# Shaping a minibinder against the RimM barrel

A lone phenylalanine sits in a loop of our target, the PRC barrel domain of the ribosome maturation factor RimM from Bifidobacterium longum. Acidic residues lie to one side of it, and a stretch of leucines, valines and prolines to the other.

The target: ADEWYPKDLIGLEARLVEGNGLGLPAGQVVGKVVDVVDSPAQSLLKIRLTEPVVTGQNSKGEDVVEKTALVPFVEALVPDIDLEEQYLTLDPPGGL

Our 64-residue starting binder: MEREREREERNRKHKKIKLGKQTVEAAIEAALALAKKNGNDSLLREFLSFLFLLRAFFKKKKKK

The predicted pose of the binder on its target:
């Protein structure tokens, strides 16, 4: 199936894909889905991160930290969704 | 008797979203276009967080 209800996605744990081709530790938790941004062009998952991410610095040189991330809802980035175990997987793109 | 706003809200809550088949690069471009079209810096910043998240995991892998 390639269609999902937002209510079923919200609350899922976000994990790195198992057996990823990059050799990253399988199943590492990166966050939890807290919202779905619905768009005709590209739906996005909003994920609350377990470790906030520094995305830059403000004009005072202070780190700008984001606690959430928007992940495009595409098979290449989200290969697995498991509603029984309550998680989905993220597959980092190769060559980054 | 049915209000259009209530029907739209009910449809939105029961509507499935589709898992896309496009490449990561195409998905990134579409998400950026969405953020720019809406003029919403918050969406852009949160999307940037995703890209930095990927970079952070890449650094951890590289050290192994």
């Amino acid at each position: 199936a390639d269609e999902w209800y937002p209510k079923d996605l919200i609350g899922l744990e976000a994990r790195l894909v198992e057996g990823n081709g990059l050799g990253l530790p399988a199943g590492q938790v990166v966050g939890k889905v807290v919202d779905v941004v619905d768009s005709p062009a590209q739906s996005l998952l909003k994920i609350r991160l377990t470790e906030p991410v520094v995305t830059g610095q403000n004009s005072k040189g202070e780190d700008v930290v984001e606690k959430t991330a928007l992940v495009p809802f595409v098979e290449a980035l989200v290969p697995d969704i498991d509603l029984e175990e309550q998680y989905l997987t993220l597959d980092p793109p190769g060559g980054l | 008797m049915e209000r259009e706003r209530e029907r739209e809200e009910r449809n939105r809550k029961h509507k499935k979203i589709k898992l896309g088949k496009q490449t990561v690069e195409a998905a990134i471009e579409a998400a950026l276009a969405l953020a720019k079209k809406n003029g919403n810096d918050s969406l852009l910043r949160e999307f940037l967080s995703f890209l930095f998240l990927l970079r952070a995991f890449f650094k951890k892998k590289k050290k192994k």

Every structure here is computed, and each change in binding reflects how a prediction rates the interface, with nothing measured. The binder's first loop runs past target Trp4 and Phe73, while helices 2 and 3 cover the hydrophobic surface. Substitutions are always in the binder, and each trial is compared with the parent, the best design so far.

## Around the edges of the site

Trial 1 combines L19H in the loop with L43W in helix 3, and the modelled interface holds steady. His19 keeps leucine's contacts and adds hydrogen bonds to the backbone of target Glu75 and Val78. Trp43 extends from target Leu70 to Leu44. The extra contacts bring no net gain.

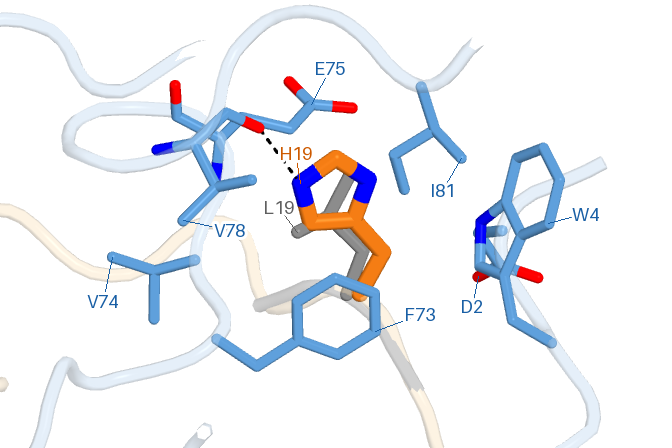
L19H beside target Trp4, Phe73, Glu75 and Val78, with the old side chain gray, the new one orange and target residues blue. In every panel, a dashed line is a polar contact in that particular model; a bond that most other predictions lack is treated as absent in the text.

With A31M in helix 2 and K61Q in helix 3, trial 2 leaves the modelled interface about level. Methionine reaches target Leu44, Leu70 and Pro72, well beyond alanine, but Gln61 gives up lysine's hold on target Leu22. A gain and a loss may cancel.

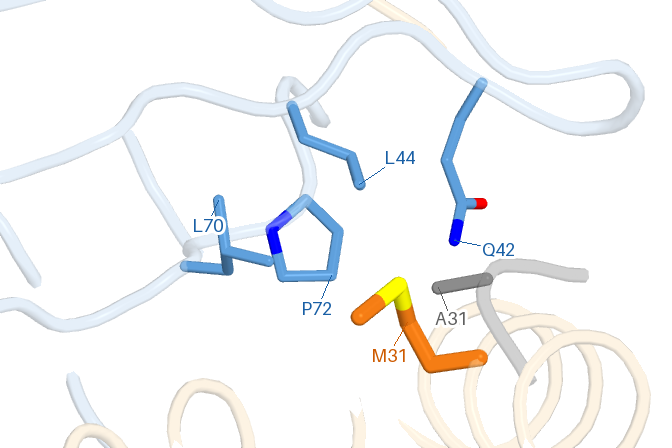
A31M with target Leu44, Leu70 and Pro72.

Trial 3 makes G20N in the loop and L54F and F58L in helix 3, with little effect on the modelled interface. Asn20 preserves the backbone hydrogen bonds to target Phe73 and Glu75. Phe54 picks up target Leu16 and Leu22, while both helix positions lose Leu96. We keep the starting design.

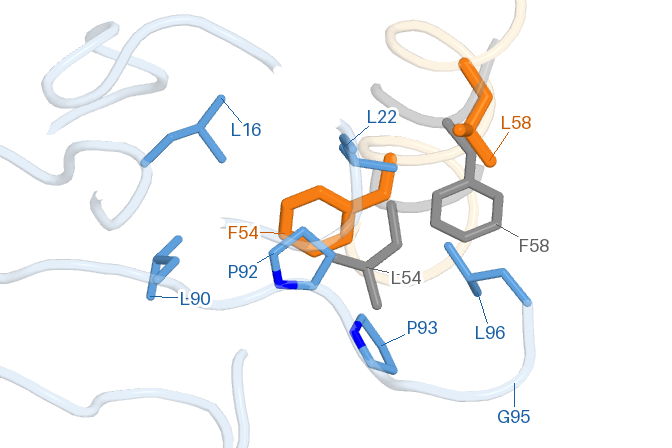
L54F and F58L among target Leu16, Leu22, Pro92, Pro93 and Leu96.

## The hydrophobic face

In trial 4, L34F in helix 2 joins L43F in helix 3, and the modelled interface improves. Phe34 adds target Pro40 to leucine's contact with Ser39; Phe43 adds Val37 and Leu44 to Leu70. The broader rings plausibly cover more nonpolar surface, though we cannot divide the credit. Both are carried forward.

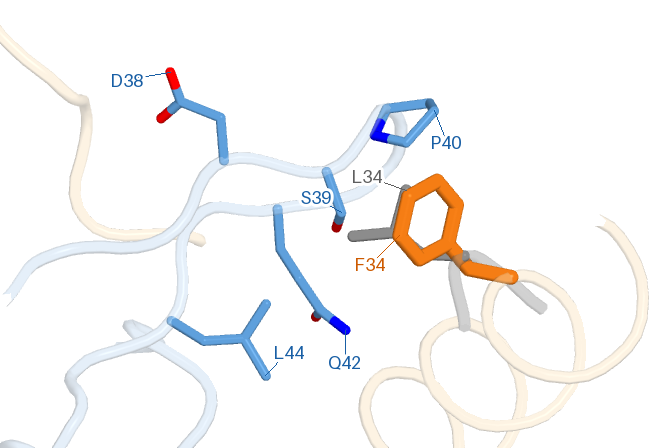
L34F near target Ser39 and Pro40.

Trial 5 tries F50W alone, midway along helix 3. The modelled interface deteriorates. Phenylalanine lies against target Leu70, Val71, Pro72 and Leu77, whereas tryptophan keeps only Val71 and turns toward Leu90, Pro92 and Pro93. The larger ring apparently cannot occupy the same seat.

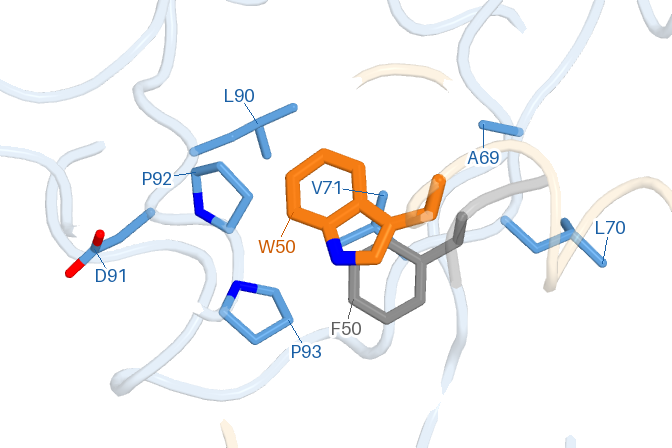
F50W with target Leu70, Val71, Leu90, Pro92 and Pro93.

Farther along that helix, trial 6 makes F57L, and the modelled interface improves greatly. Leucine retains target Pro92 and trades Leu22 for Leu24. Binder Leu53 now meets target Val30, binder Phe58 meets target Leu22, and binder Lys60 forms a salt bridge with target Glu51. A smaller side chain may let the helix settle more snugly. This becomes the parent.

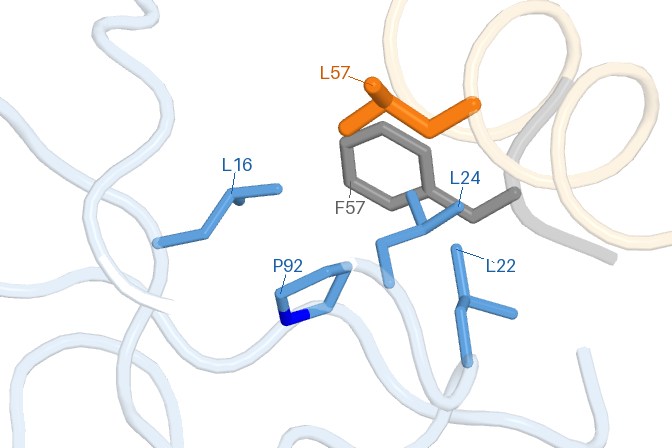
F57L among target Leu22, Leu24 and Pro92.

Trial 7 brings F50V, and the modelled interface deteriorates sharply. Valine touches target Ala69, Leu70 and Val71 but loses the ring's contacts with Pro72 and Leu77. It probably leaves this hydrophobic space underfilled.

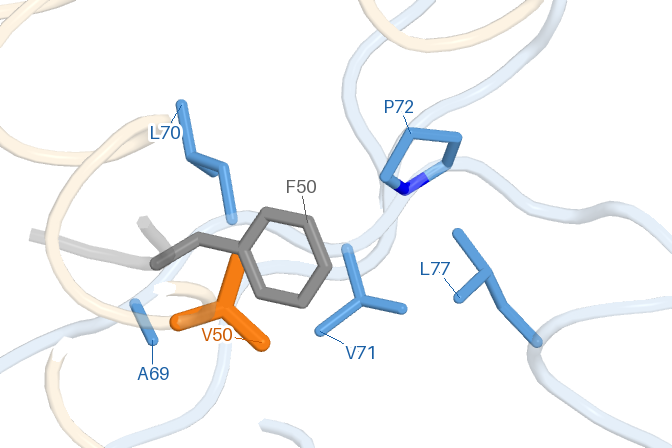
F50V with target Ala69, Leu70, Val71, Pro72 and Leu77.

## Charged and polar neighbours

Trial 8 puts K15E and K18E in the loop and A31P in helix 2; the modelled interface deteriorates badly. Position 15 stays peripheral, but Glu18 loses lysine's contact with target Glu3 and brings negative charge near it and Asp2. Pro31, like alanine, only grazes the target, and may strain its helix. Either problem could contribute.

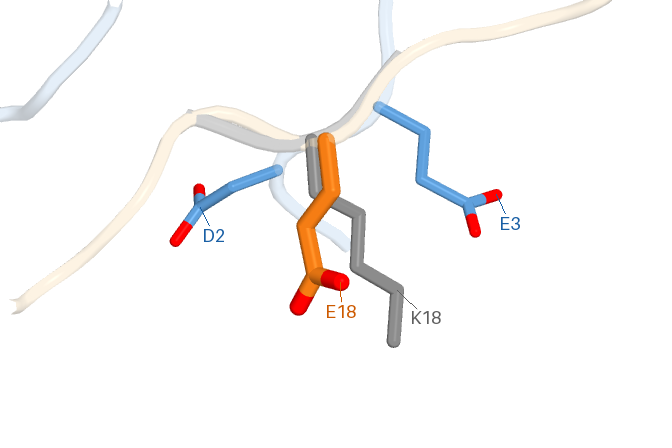
K18E beside target Asp2 and Glu3.

For trial 9, A30W in helix 2 and E46K in helix 3 together bring a steep deterioration of the modelled interface. Trp30 gains contact with target Ser39, Ala41 and Gln42. Binder Glu46, however, has a salt bridge to target Lys46 and a hydrogen bond to Thr68, and the substitution removes both. A new bridge to target Glu66 seems not to compensate, though the bulky tryptophan could share the blame.

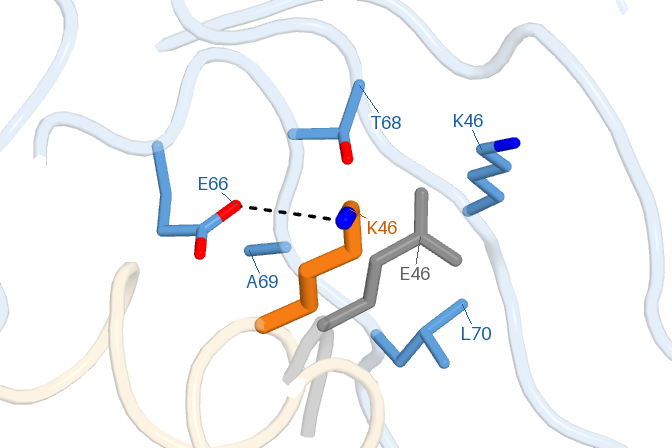
E46K among target Lys46, Glu66, Thr68 and Leu70.

Trial 10 pairs K21G in the loop with F52N in helix 3. Here the modelled interface deteriorates markedly. Glycine removes the salt bridge to target Glu75, and asparagine only skims Thr55, where the ring rests in the parent. Binder Leu53 also loses target Val30.

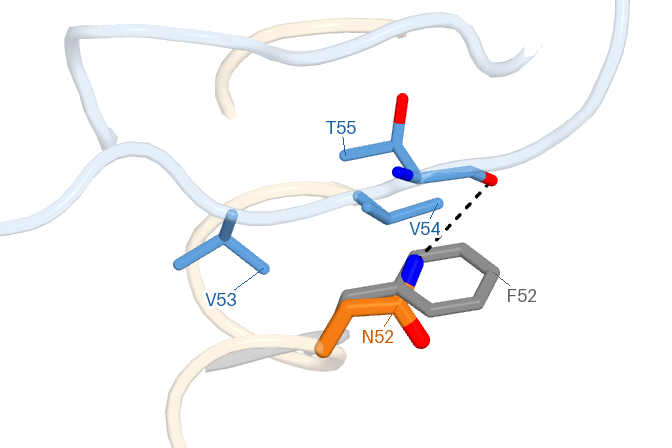
F52N beside target Val53, Val54 and Thr55.

K13T in helix 1, with R45K and K61R in helix 3, makes up trial 11, and the modelled interface is essentially unchanged. Position 13 remains marginal. Lys45 loses arginine's salt bridge to target Glu66, while Arg61 adds a hydrogen bond to the backbone of target Leu22. The Glu66 bridge looks dispensable in this combination, and the parent stays.

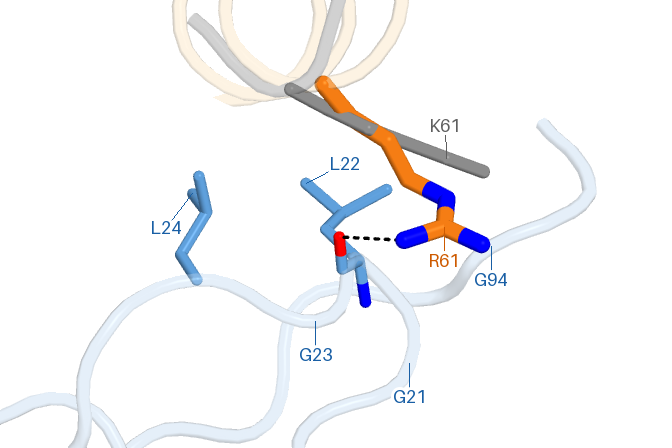
K61R near target Leu22 and Gly23.

## The middle of helix 3

Trial 12 introduces K13I in helix 1 and F47V and L51A in helix 3, whereupon the modelled interface deteriorates heavily. Ile13 gains a backbone hydrogen bond with target Lys7, and position 51 has no stable contact either way. Val47 touches target Leu70 but abandons Leu44 and Pro72. The missing ring is a likely cause, although Leu51 might support the binder's own fold.

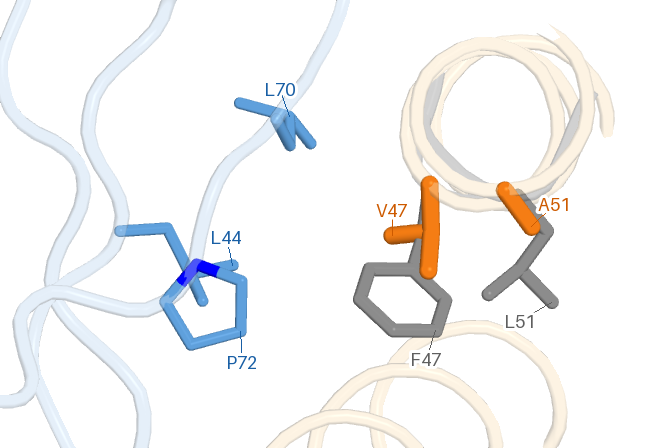
F47V with target Leu44, Leu70 and Pro72.

F50L stands alone in trial 13, and the modelled interface deteriorates severely. Leucine leaves target Leu70, Val71, Pro72 and Leu77, touching Val30 instead. With tryptophan and valine also falling short, we infer that this spot needs phenylalanine's size and flat shape as well as its hydrophobicity.

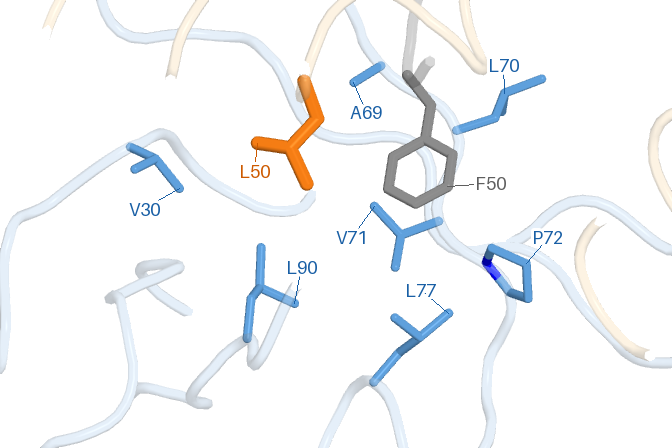
F50L among target Val30, Leu70, Val71, Pro72 and Leu77.

In trial 14, F47D and L54Q cause a large deterioration of the modelled interface. Aspartate loses target Leu44 and Pro72. Gln54 exchanges leucine's nonpolar contacts with target Pro92 and Pro93 for contact with Leu22 and a hydrogen bond to the Pro93 backbone. Polar groups probably suit these oily patches poorly.

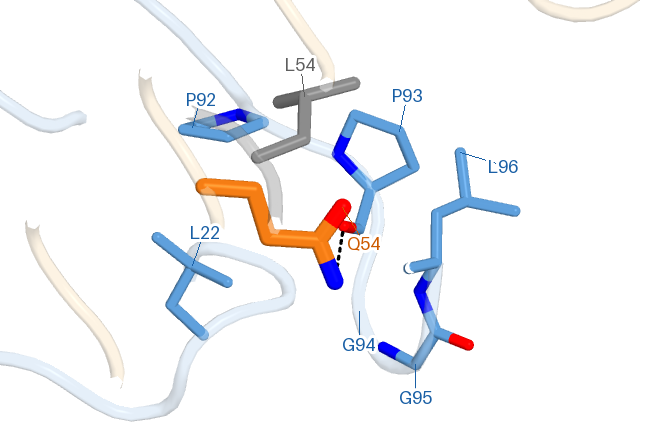
L54Q near target Leu22, Pro92 and Pro93.

## The loop and the flanking helices

Trial 15 combines L19E in the loop with F43M and F52N in helix 3. The modelled interface deteriorates substantially. Glu19 loses the backbone hydrogen bond to target Asp2 and sits near the like charge of Glu75. Met43 keeps target Leu70 but loses Val37 and Leu44, and Asn52 moves from Thr55 to a hydrogen bond with the Val54 backbone. Repulsion and thinner packing may both matter.

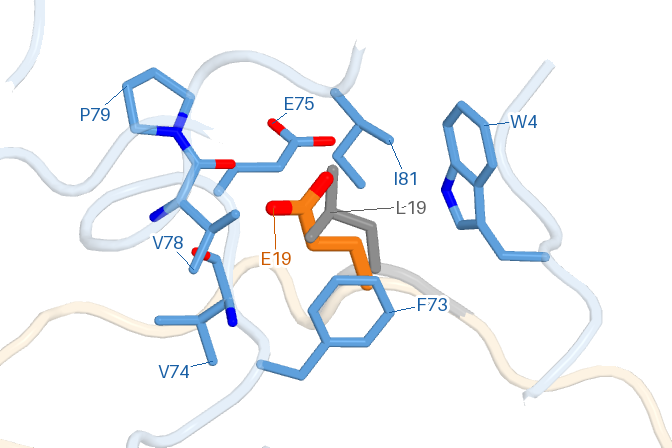
L19E beside target Phe73, Val74, Glu75 and Val78.

Trial 16 makes H14E, V24P and F52N, one in each helix, and the modelled interface deteriorates strongly. Glu14 loses histidine's contact with target Lys7, while Pro24 adds Ala76 and Pro93 to valine's Leu77. Asn52 again swaps target Thr55 for the Val54 backbone. Every design with F52N fares poorly and separates binder Leu53 from target Val30, which is suggestive, but none tests it alone.

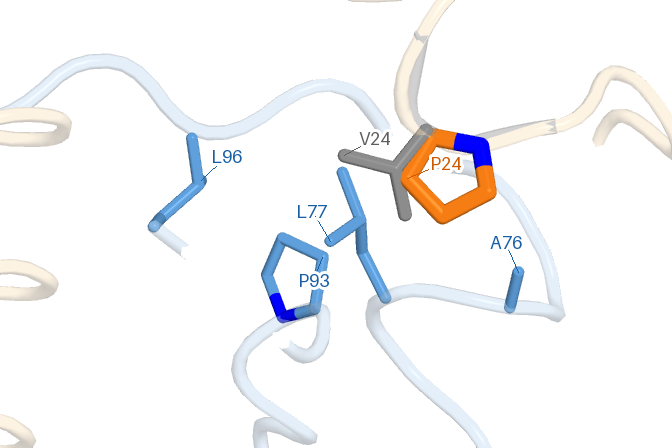
V24P with target Ala76, Leu77 and Pro93.

With L19I in the loop, E25Q in helix 2 and S42Q in helix 3, trial 17 improves the modelled interface. Ile19 keeps leucine's contacts and adds packing against target Asp2. Gln25 has no stable contact, and binder Gln42 merely brushes target Lys46. These small shifts do not clearly explain the gain. All three enter the parent.

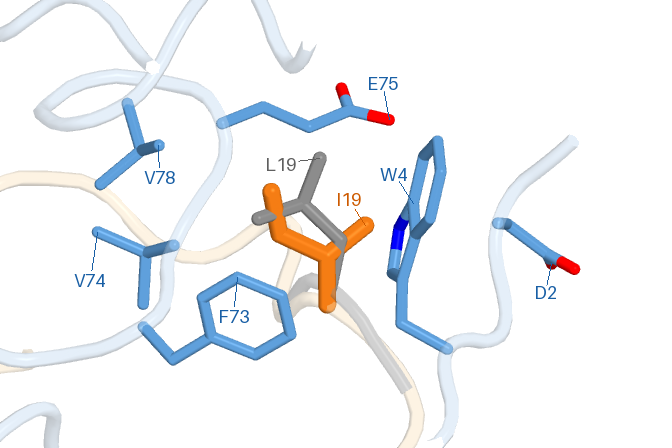
L19I among target Asp2, Phe73, Val74 and Glu75.

Trial 18 tries I19V in the loop, A27L in helix 2 and F52D in helix 3; the modelled interface deteriorates drastically. Val19 preserves isoleucine's contacts. Leu27 keeps target Pro72 and Val74 but loses alanine's backbone hydrogen bond to target Gln42, and Asp52 lets go of Thr55. The whole binder shifts, perhaps through crowding at 27 or the lost ring at 52.

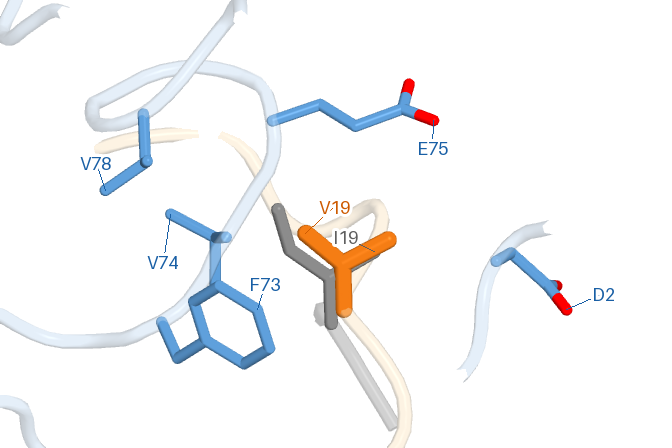
I19V with target Asp2, Phe73, Val74 and Glu75.

## What the target asks for

The best design comes from trial 17 and carries L19I, E25Q, L34F, S42Q, L43F and F57L. Its modelled interface is confidently predicted and greatly improved over the start.

Its sequence: MEREREREERNRKHKKIKIGKQTVQAAIEAALAFAKKNGNDQFLREFLSFLFLLRALFKKKKKK

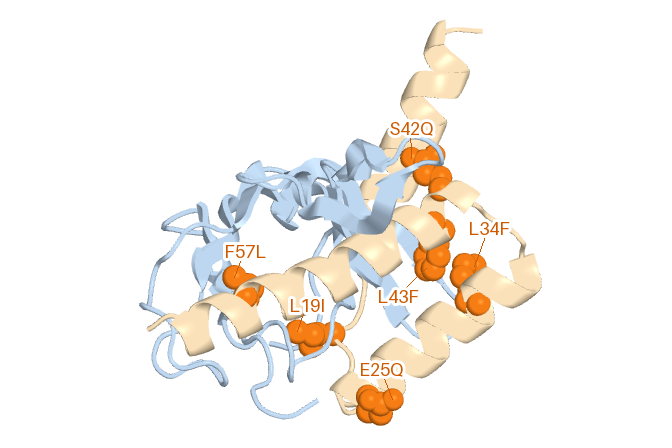
The final complex, with the target pale blue, the binder pale orange and side chains that differ from the start as orange spheres.

The predictions favor a closely fitted hydrophobic face on helix 3. The firmest evidence, from single substitutions, supports phenylalanine at binder position 50, against target Leu70 through Pro72 and Leu77, and leucine at 57, beside target Leu24 and Pro92. Combined substitutions point to phenylalanines at binder positions 34, 43, 47 and 52, a nonpolar residue at 54 and a small one at 27.

Around that face, the predictions favor a loop whose backbone pairs with target Asp2, Trp4, Phe73 and Glu75, with an uncharged residue such as isoleucine at binder position 19. They also favor complementary charges: binder Lys18 and Lys21 by the target's acidic loops, and binder Glu46 facing target Lys46. On this evidence, avoid acidic residues at binder positions 18 and 19, polar replacements on the hydrophobic face, and bulk added without regard to fit.